The target is a macro domain-containing protein from Candidatus Thorarchaeota, possibly a single domain of it, with the sequence: MEYHSVGGIEVSVILGRFDDSELDLVVKAPDIPLGITTGGVIGSGRTVGGLGITIKEGSSADHVIHWPSISIADPNRRDIIYKATSNALESAERMQATQIGFFTLGFEVARVPSWEVAEEIIKAINDYSTKESNLEKIMLVASSPTQVSSFQYAINNISIISQK

The starting design is a 78-residue helical minibinder: SSSSEEETLEEKRERLEKYRKLFNKFFGNDKLEFIVLQLMKRAGKSFSEEDEKKVFKKYGSEEDWEIFQEALKEIESQ

A model of the two together, with the target as the first chain:
């Protein structure tokens, strides 16, 4: 586990599993447990590339948001990641959340370059961090060493990535 | 020297853009992608060719280094 600070918010990069029972809000890929392909669940935003882990009943965060459909073929995928992250942060603010998590399991199956995912998530966190908020901690739960390295890259270079 | 050669923000951005292009050029090669990510993690600081070599010694091979150097030349010539 590696700790960082983005605008006074503690950001942790975690590899693998994380018990989300203590988190107020999480963003996860939709649950596709039995090899189900896209479009199999009413009202879900499932994608072929969005394979997720079932959120535990009663021990899950107070609020669960699913990543929208994202694939490498979408030329707007970076903006979609940014907006989804930003919207989740706004939801967290409305519920006065103090600890939230972004789970990136599924993005490698969607074949989105890991640096794109990390850049957009970190940019949204950085932009949000300019506001007064109750948010104290953000957990970035990566599913691979490549995703961990991509987050470390984006955090280390936030001033270069964010300015324009 | 009393280094008067602090890199400008624009120079750092240009270096990062080169590494982003390299990552995408190597997409599908997990080893080279990971090595390029190690370079990207460090690229916001003063970062020399010698620093690049150290990363390749740690995570790669001389062949990986040669592949990287050729790809970098191609990107810089564009």
């Amino acid at each position: 586990m590696e700790y960082h600070s983005v605008g006074g918010i503690e950001v942790s990069v975690i590899l693998g599993r994380f018990d989300d029972s203590e988190l107020d809000l999480v963003v996860k890929a939709p649950d596709i447990p039995l090899g189900i392909t896209t479009g199999g669940v009413i009202g879900s935003g499932r994608t072929v590339g969005g394979l997720g882990i079932t959120i535990k009943e009663g021990s899950s965060a107070d609020h669960v948001i699913h990543w929208p459909s994202i694939s490498i073929a979408d030329p707007n995928r970076r903006d979609i990641i940014y907006k989804a992250t930003s919207n989740a942060l706004e939801s967290a603010e409305r519920m006065q959340a103090t600890q939230i998590g972004f789970f990136t399991l599924g993005f490698e199956v969607a074949r989105v370059p890991s640096w794109e995912v990390a850049e957009e998530i970190i940019k949204a966190i950085n932009d949000y961090s300019t506001k007064e908020s109750n948010l104290e901690k953000i957990m970035l739960v990566a599913s691979s060493p490549t995703q961990v390295s991509s987050f470390q890259y984006a955090i280390n270079n936030i001033s270069i990535i964010s300015q324009k | 020297s009393s280094s008067s050669e602090e890199e400008t923000l624009e120079e750092k951005r240009e270096r990062l853009e080169k590494y982003r292009k390299l990552f995408n050029k190597f997409f599908g090669n997990d080893k080279l992608e990971f090595i390029v990510l190690q370079l990207m993690k460090r690229a916001g600081k003063s970062f020399s060719e010698e620093d690049e070599k150290k990363v390749f010694k740690k995570y790669g091979s001389e062949e990986d280094w040669e592949i990287f150097q050729e790809a970098l030349k191609e990107i810089e010539s564009q």

The site is largely helical. The binder's first helix lies against target Pro113, Trp115, Glu119, Tyr153 and Ile160, while its second follows the target from Pro145 to Asn157. All structures and outcomes described here are a structural model's predictions, plausible but unverified by measurement. Each mutant is made from, and compared with, the best sequence so far, called the working design.

## Mutant 1: p.Phe23Tyr and p.Lys41Thr

Binder Phe23, in helix 1, rests on target Pro113 and Trp115; Lys41, in helix 2, touches target Tyr153 and hydrogen-bonds to Gln152. With both swaps, the interface is predicted to bind worse, and neither is kept. Tyr23 loses Pro113 and Thr41 loses Gln152, so either could be responsible.

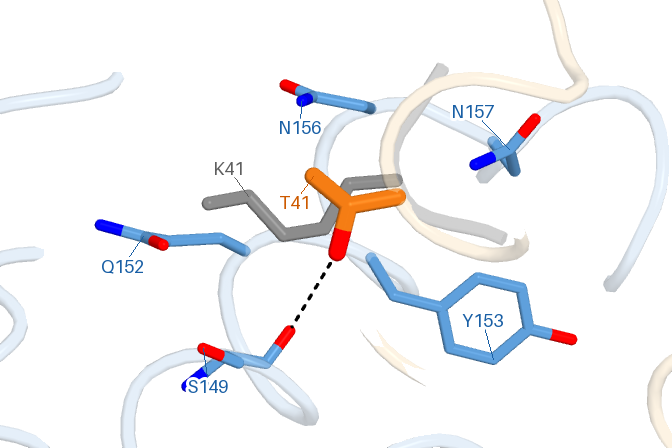
The p.Lys41Thr swap, with the old side chain gray, the new one orange, and target residues including Gln152 and Tyr153 blue. Here and below, any dashes link polar atoms that lie close in one sampled model; the discussion ignores those that don't recur across predictions.

## Mutant 2: p.Arg20Lys

In binder helix 1, Arg20 lies against target Trp115 and forms a salt bridge with Glu119. Predicted binding after the swap is better than that of the working design, and Lys20 is carried forward. Lysine preserves the positive charge and both interactions, so the contacts do not explain the gain.

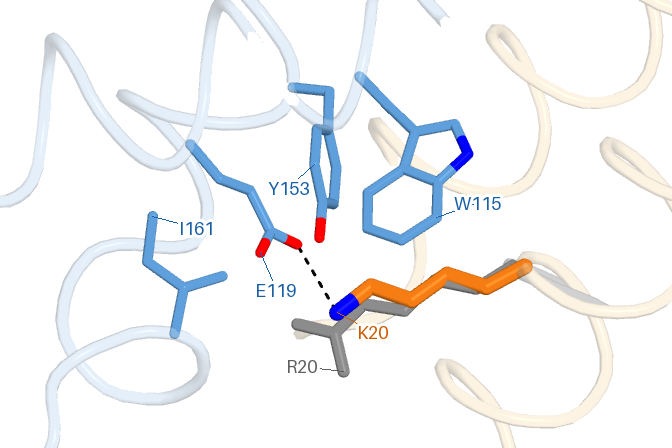
The p.Arg20Lys swap beside target Trp115, Glu119 and Tyr153.

## Mutant 3: p.Phe34Leu and p.Lys54Ala

Binder Phe34, in helix 2, touches target Pro145, whereas Lys54, in helix 3, has no steady target contact. The sequence containing both swaps is expected to bind more tightly and becomes the working design. Leu34 reaches target Thr146 as well as Pro145, Ala54 makes no lasting contact, and binder Gln38 loses its hydrogen bond to target Ser149. Branched leucine may fit better than a flat ring, although this pair cannot apportion the credit.

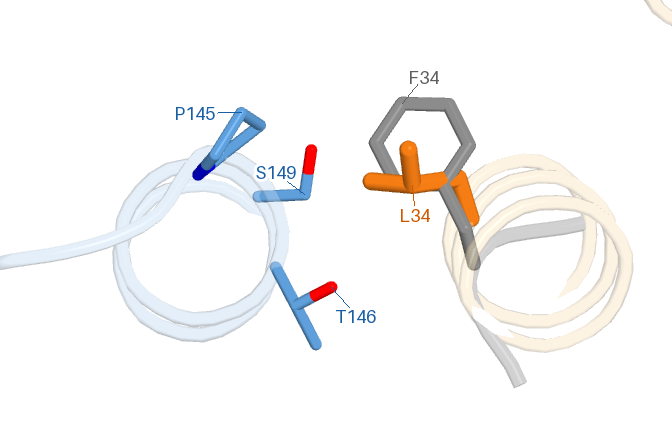
The p.Phe34Leu swap beside target Pro145, Thr146 and Ser149.

## Mutant 4: p.Lys20Arg

Binder Lys20, which contacts target Trp115 and Glu119, reverts to arginine. The variant's computed binding roughly parallels that of the working design, so lysine stays. Arg20 keeps both contacts but also approaches the like-charged target Arg78. Lysine's earlier advantage does not reappear and may depend on the surrounding sequence.

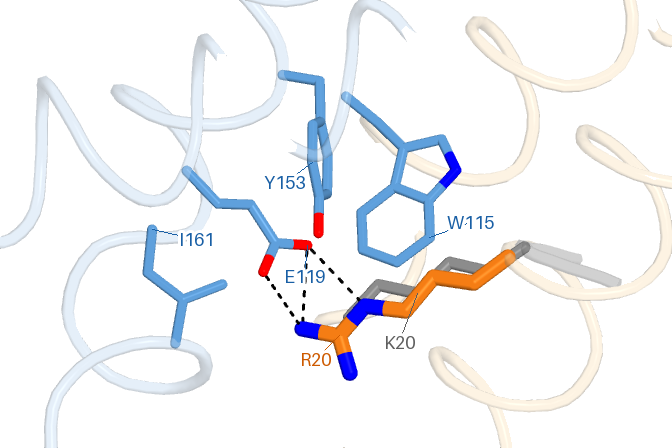
The p.Lys20Arg swap near target Trp115, Glu119 and Tyr153.

## Mutant 5: p.Lys12Phe

Binder Lys12, in helix 1, leans against target Ile160. Phenylalanine is modelled in its place and appears to impair binding greatly, so it is discarded. The mutant cannot be placed reliably on the target, leaving the cause uncertain. A rigid ring may be unsuited to a space occupied by a flexible, charged chain.

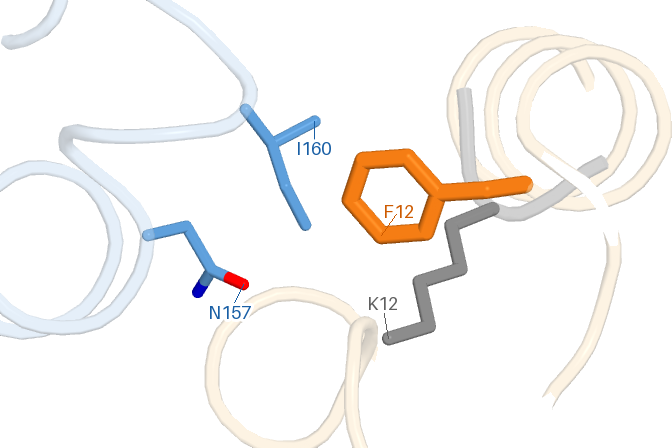
The p.Lys12Phe variant laid onto the earlier design's pose, near target Asn157 and Ile160.

## Mutant 6: p.Phe23Ser and p.Asn24Ile

In the working design's first helix, Phe23 touches target Pro113, Trp115 and Thr146, and Asn24 hydrogen-bonds to Trp115. If both swaps are introduced, the target is predicted to find the binder a far looser partner, and neither is retained. The roles reverse: Ser23 hydrogen-bonds to Trp115 while Ile24 lies against it. Binder Leu34 and Leu37 also lose target Pro145 and Ser150, respectively, suggesting a disturbance that spreads to helix 2.

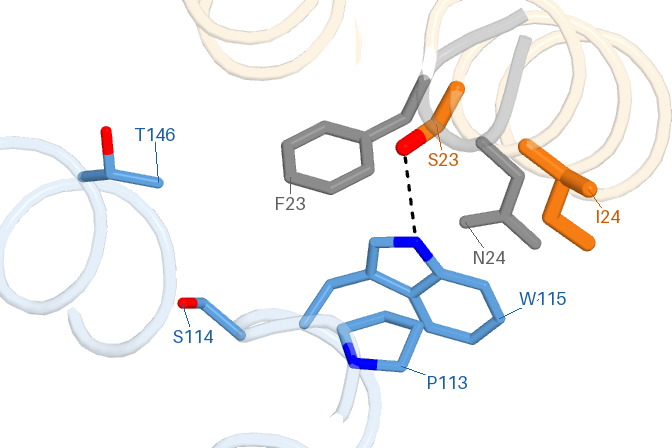
The p.Phe23Ser and p.Asn24Ile swaps beside target Pro113, Trp115 and Thr146.

## Mutant 7: p.Lys41Ile

Binder Lys41 lies across target Ser149, Gln152 and Tyr153, with a hydrogen bond to Gln152 and another from its backbone to Asn157. For the isoleucine variant, the interface is computed to bind better, and the swap is adopted. Ile41 retains all of these except the Gln152 hydrogen bond. Nonpolar bulk probably matters more here than that bond, consistent with the smaller, polar threonine reaching only Tyr153.

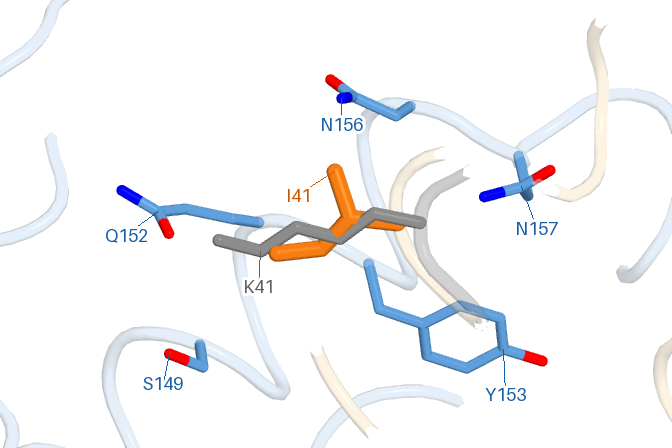
The p.Lys41Ile swap among target Ser149, Gln152, Tyr153 and Asn157.

## Mutant 8: p.Met40Leu

In binder helix 2, Met40 spans target Trp115 and Tyr153, and its backbone hydrogen-bonds to Asn157. Modelled binding after the swap is far worse than that of the working design, which keeps methionine. Leu40 holds Tyr153 and Asn157 but loses Trp115. Binder Ile41 also loses its backbone bond to Asn157, while Lys20 gains a hydrogen bond to Tyr153. Methionine's longer, unbranched chain probably reaches both rings where leucine cannot.

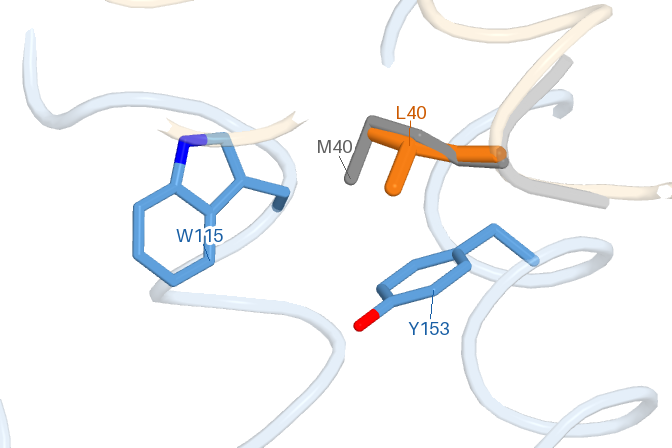
The p.Met40Leu swap beside target Trp115 and Tyr153.

## Mutant 9: p.Phe27Glu and p.Asp30Glu

Phe27, in a binder loop, rests against target Arg111; Asp30, in helix 2, has no steady target partner. The sequence containing both glutamates is predicted to bind more tightly, and both are carried forward. Glu27 forms a salt bridge with Arg111, Glu30 grazes target Pro145 and Thr146, and binder Phe23 loses Thr146. Charge pairing is a plausible cause, although neither swap is tested alone.

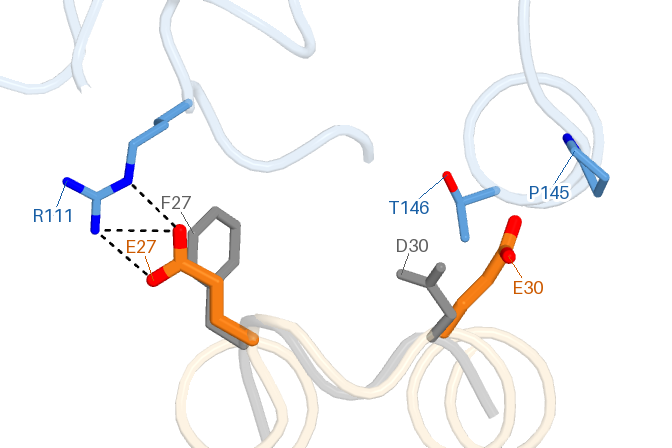
The p.Phe27Glu and p.Asp30Glu swaps with target Arg111, Pro145 and Thr146.

## Mutant 10: p.Leu34Ala

Binder Leu34 covers target Pro145 and Thr146. The alanine variant's predicted binding falls far short of the working design's, so leucine remains. Ala34 makes no sustained contact, presumably because a methyl group cannot reach this surface.

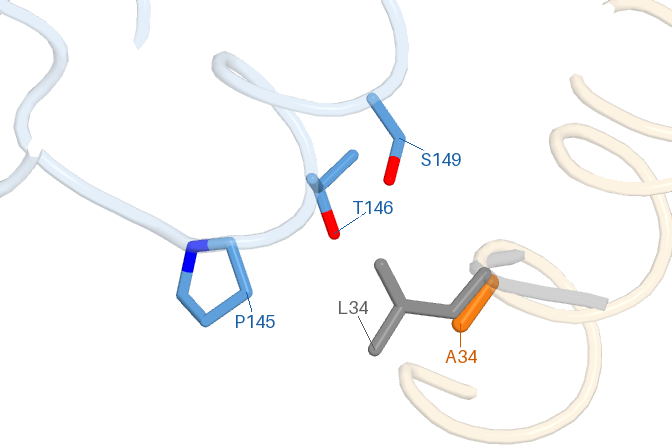
The p.Leu34Ala swap near target Pro145, Thr146 and Ser149.

## Mutant 11: p.Asn29Asp

Asn29 sits in a binder loop without steady target contact. Aspartate is modelled here and appears to leave binding essentially unaffected, so it is not adopted. Asp29 also lacks a partner, which probably explains why the added charge matters little.

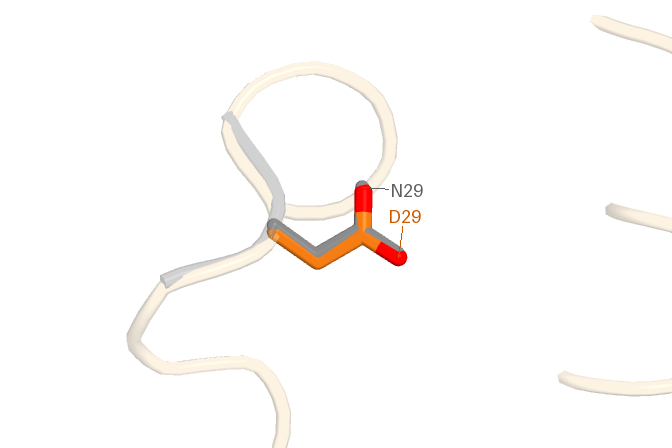
The p.Asn29Asp swap, with no target residue close enough to be drawn.

## Mutant 12: p.Leu34Phe and p.Ser48Thr

Binder Leu34 touches target Pro145 and Thr146, while the loop residue Ser48 has no lasting target contact. With both swaps, the target is expected to find the binder a looser partner, and the working design stands. Phe34 loses Thr146, although binder Gln38 regains its hydrogen bond to target Ser149. Thr48 remains unengaged, making position 34 the likelier cause.

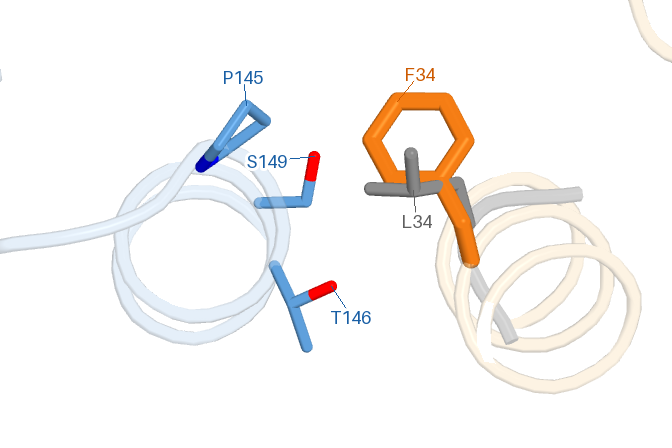
The p.Leu34Phe swap beside target Pro145, Thr146 and Ser149.

## Mutant 13: p.Leu34Phe

Binder Leu34, against target Pro145 and Thr146, is now replaced alone. This interface is predicted to bind worse, and leucine is kept. Again Phe34 touches only Pro145 and the Gln38 bond returns. The ring therefore suffices for the loss without p.Ser48Thr, suggesting that leucine's fit outweighs that hydrogen bond in this setting.

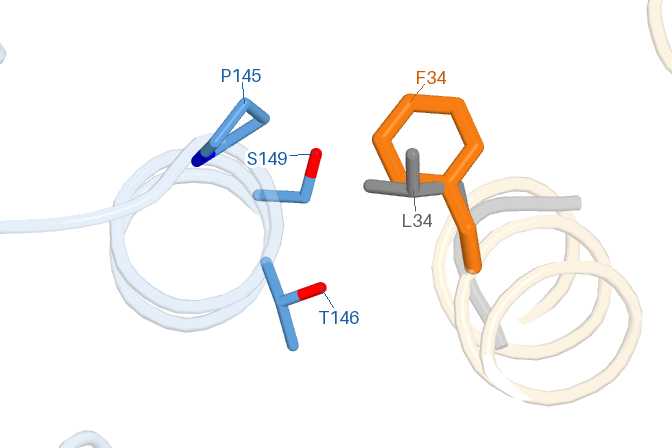
The lone p.Leu34Phe swap near target Pro145, Thr146 and Ser149.

## Mutant 14: p.Asn24Phe

Binder Asn24 hydrogen-bonds to target Trp115. Computed binding after the swap is far worse than that of the working design, so asparagine stays. Phe24 finds no steady contact to replace the bond. Together with the mutant carrying Ile24, this suggests that the position needs a small polar group.

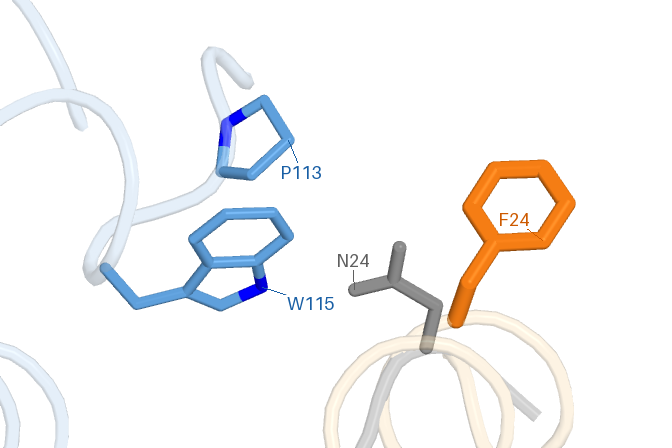
The p.Asn24Phe swap near target Pro113 and Trp115.

## Mutant 15: p.Leu34Phe and p.Leu37Val

In binder helix 2, Leu34 touches target Pro145 and Thr146, and Leu37, a turn away, touches Thr146, Ser149 and Ser150. The sequence containing both swaps is predicted to bind about as tightly as the working design, which is retained. Both new residues lose Thr146, but binder Phe23 regains it, and Gln38 again bonds to Ser149. Since Phe34 alone is unfavorable, Val37 apparently compensates, perhaps by leaving room for the interface to settle around the ring.

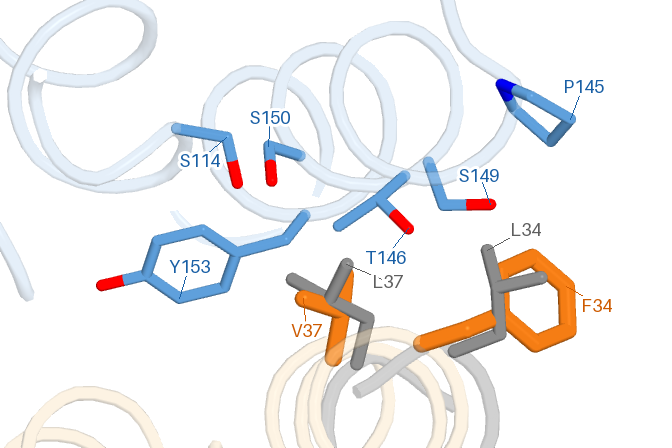
The p.Leu37Val and p.Leu34Phe swaps among target Pro145, Thr146, Ser149 and Ser150.

## The final design and the target's preferences

The best design is mutant 9, which accumulates p.Arg20Lys, p.Phe27Glu, p.Asp30Glu, p.Phe34Leu, p.Lys41Ile and p.Lys54Ala. Its interface is confidently modelled, and its predicted binding is far better than the starting design's.

Its sequence is: SSSSEEETLEEKRERLEKYKKLFNKFEGNEKLELIVLQLMIRAGKSFSEEDEKAVFKKYGSEEDWEIFQEALKEIESQ

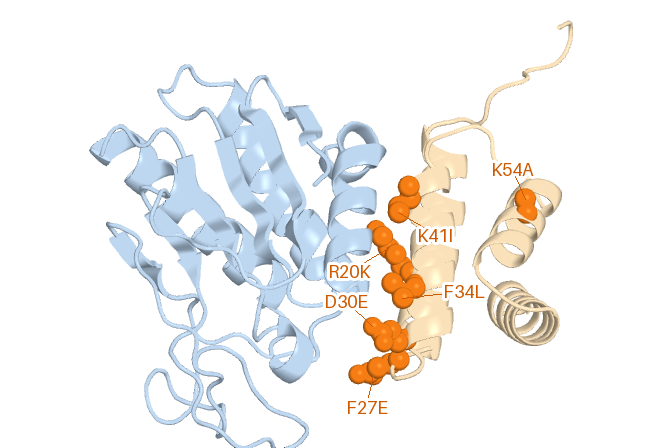
The final complex, with the target pale blue, the binder pale orange, and side chains that differ from the start as orange spheres.

The predictions favor a binder that surrounds target Trp115 with an aromatic ring at position 23, a hydrogen-bonding asparagine at 24, and a flexible methionine at 40 that also reaches Tyr153. Complementary charges flank this center: a positive side chain at binder position 20 meets target Glu119 and, on less direct evidence, glutamate at 27 suits target Arg111.

Along binder helix 2, they favor substantial aliphatic side chains, with Leu34 over target Pro145 and Thr146, Leu37 beside it, and Ile41 against target Gln152 and Tyr153. The backbone at binder positions 40, 41 and 44 holds target Asn157, while binder Leu9, Lys12, Arg13 and Leu16 gather around target Ile160.

The changes to avoid, by these predictions, are phenylalanine at binder position 12 or 24, leucine at 40, alanine at 34, and phenylalanine at 34 while Leu37 remains, along with the pairings of Ser23 with Ile24 and Tyr23 with Thr41.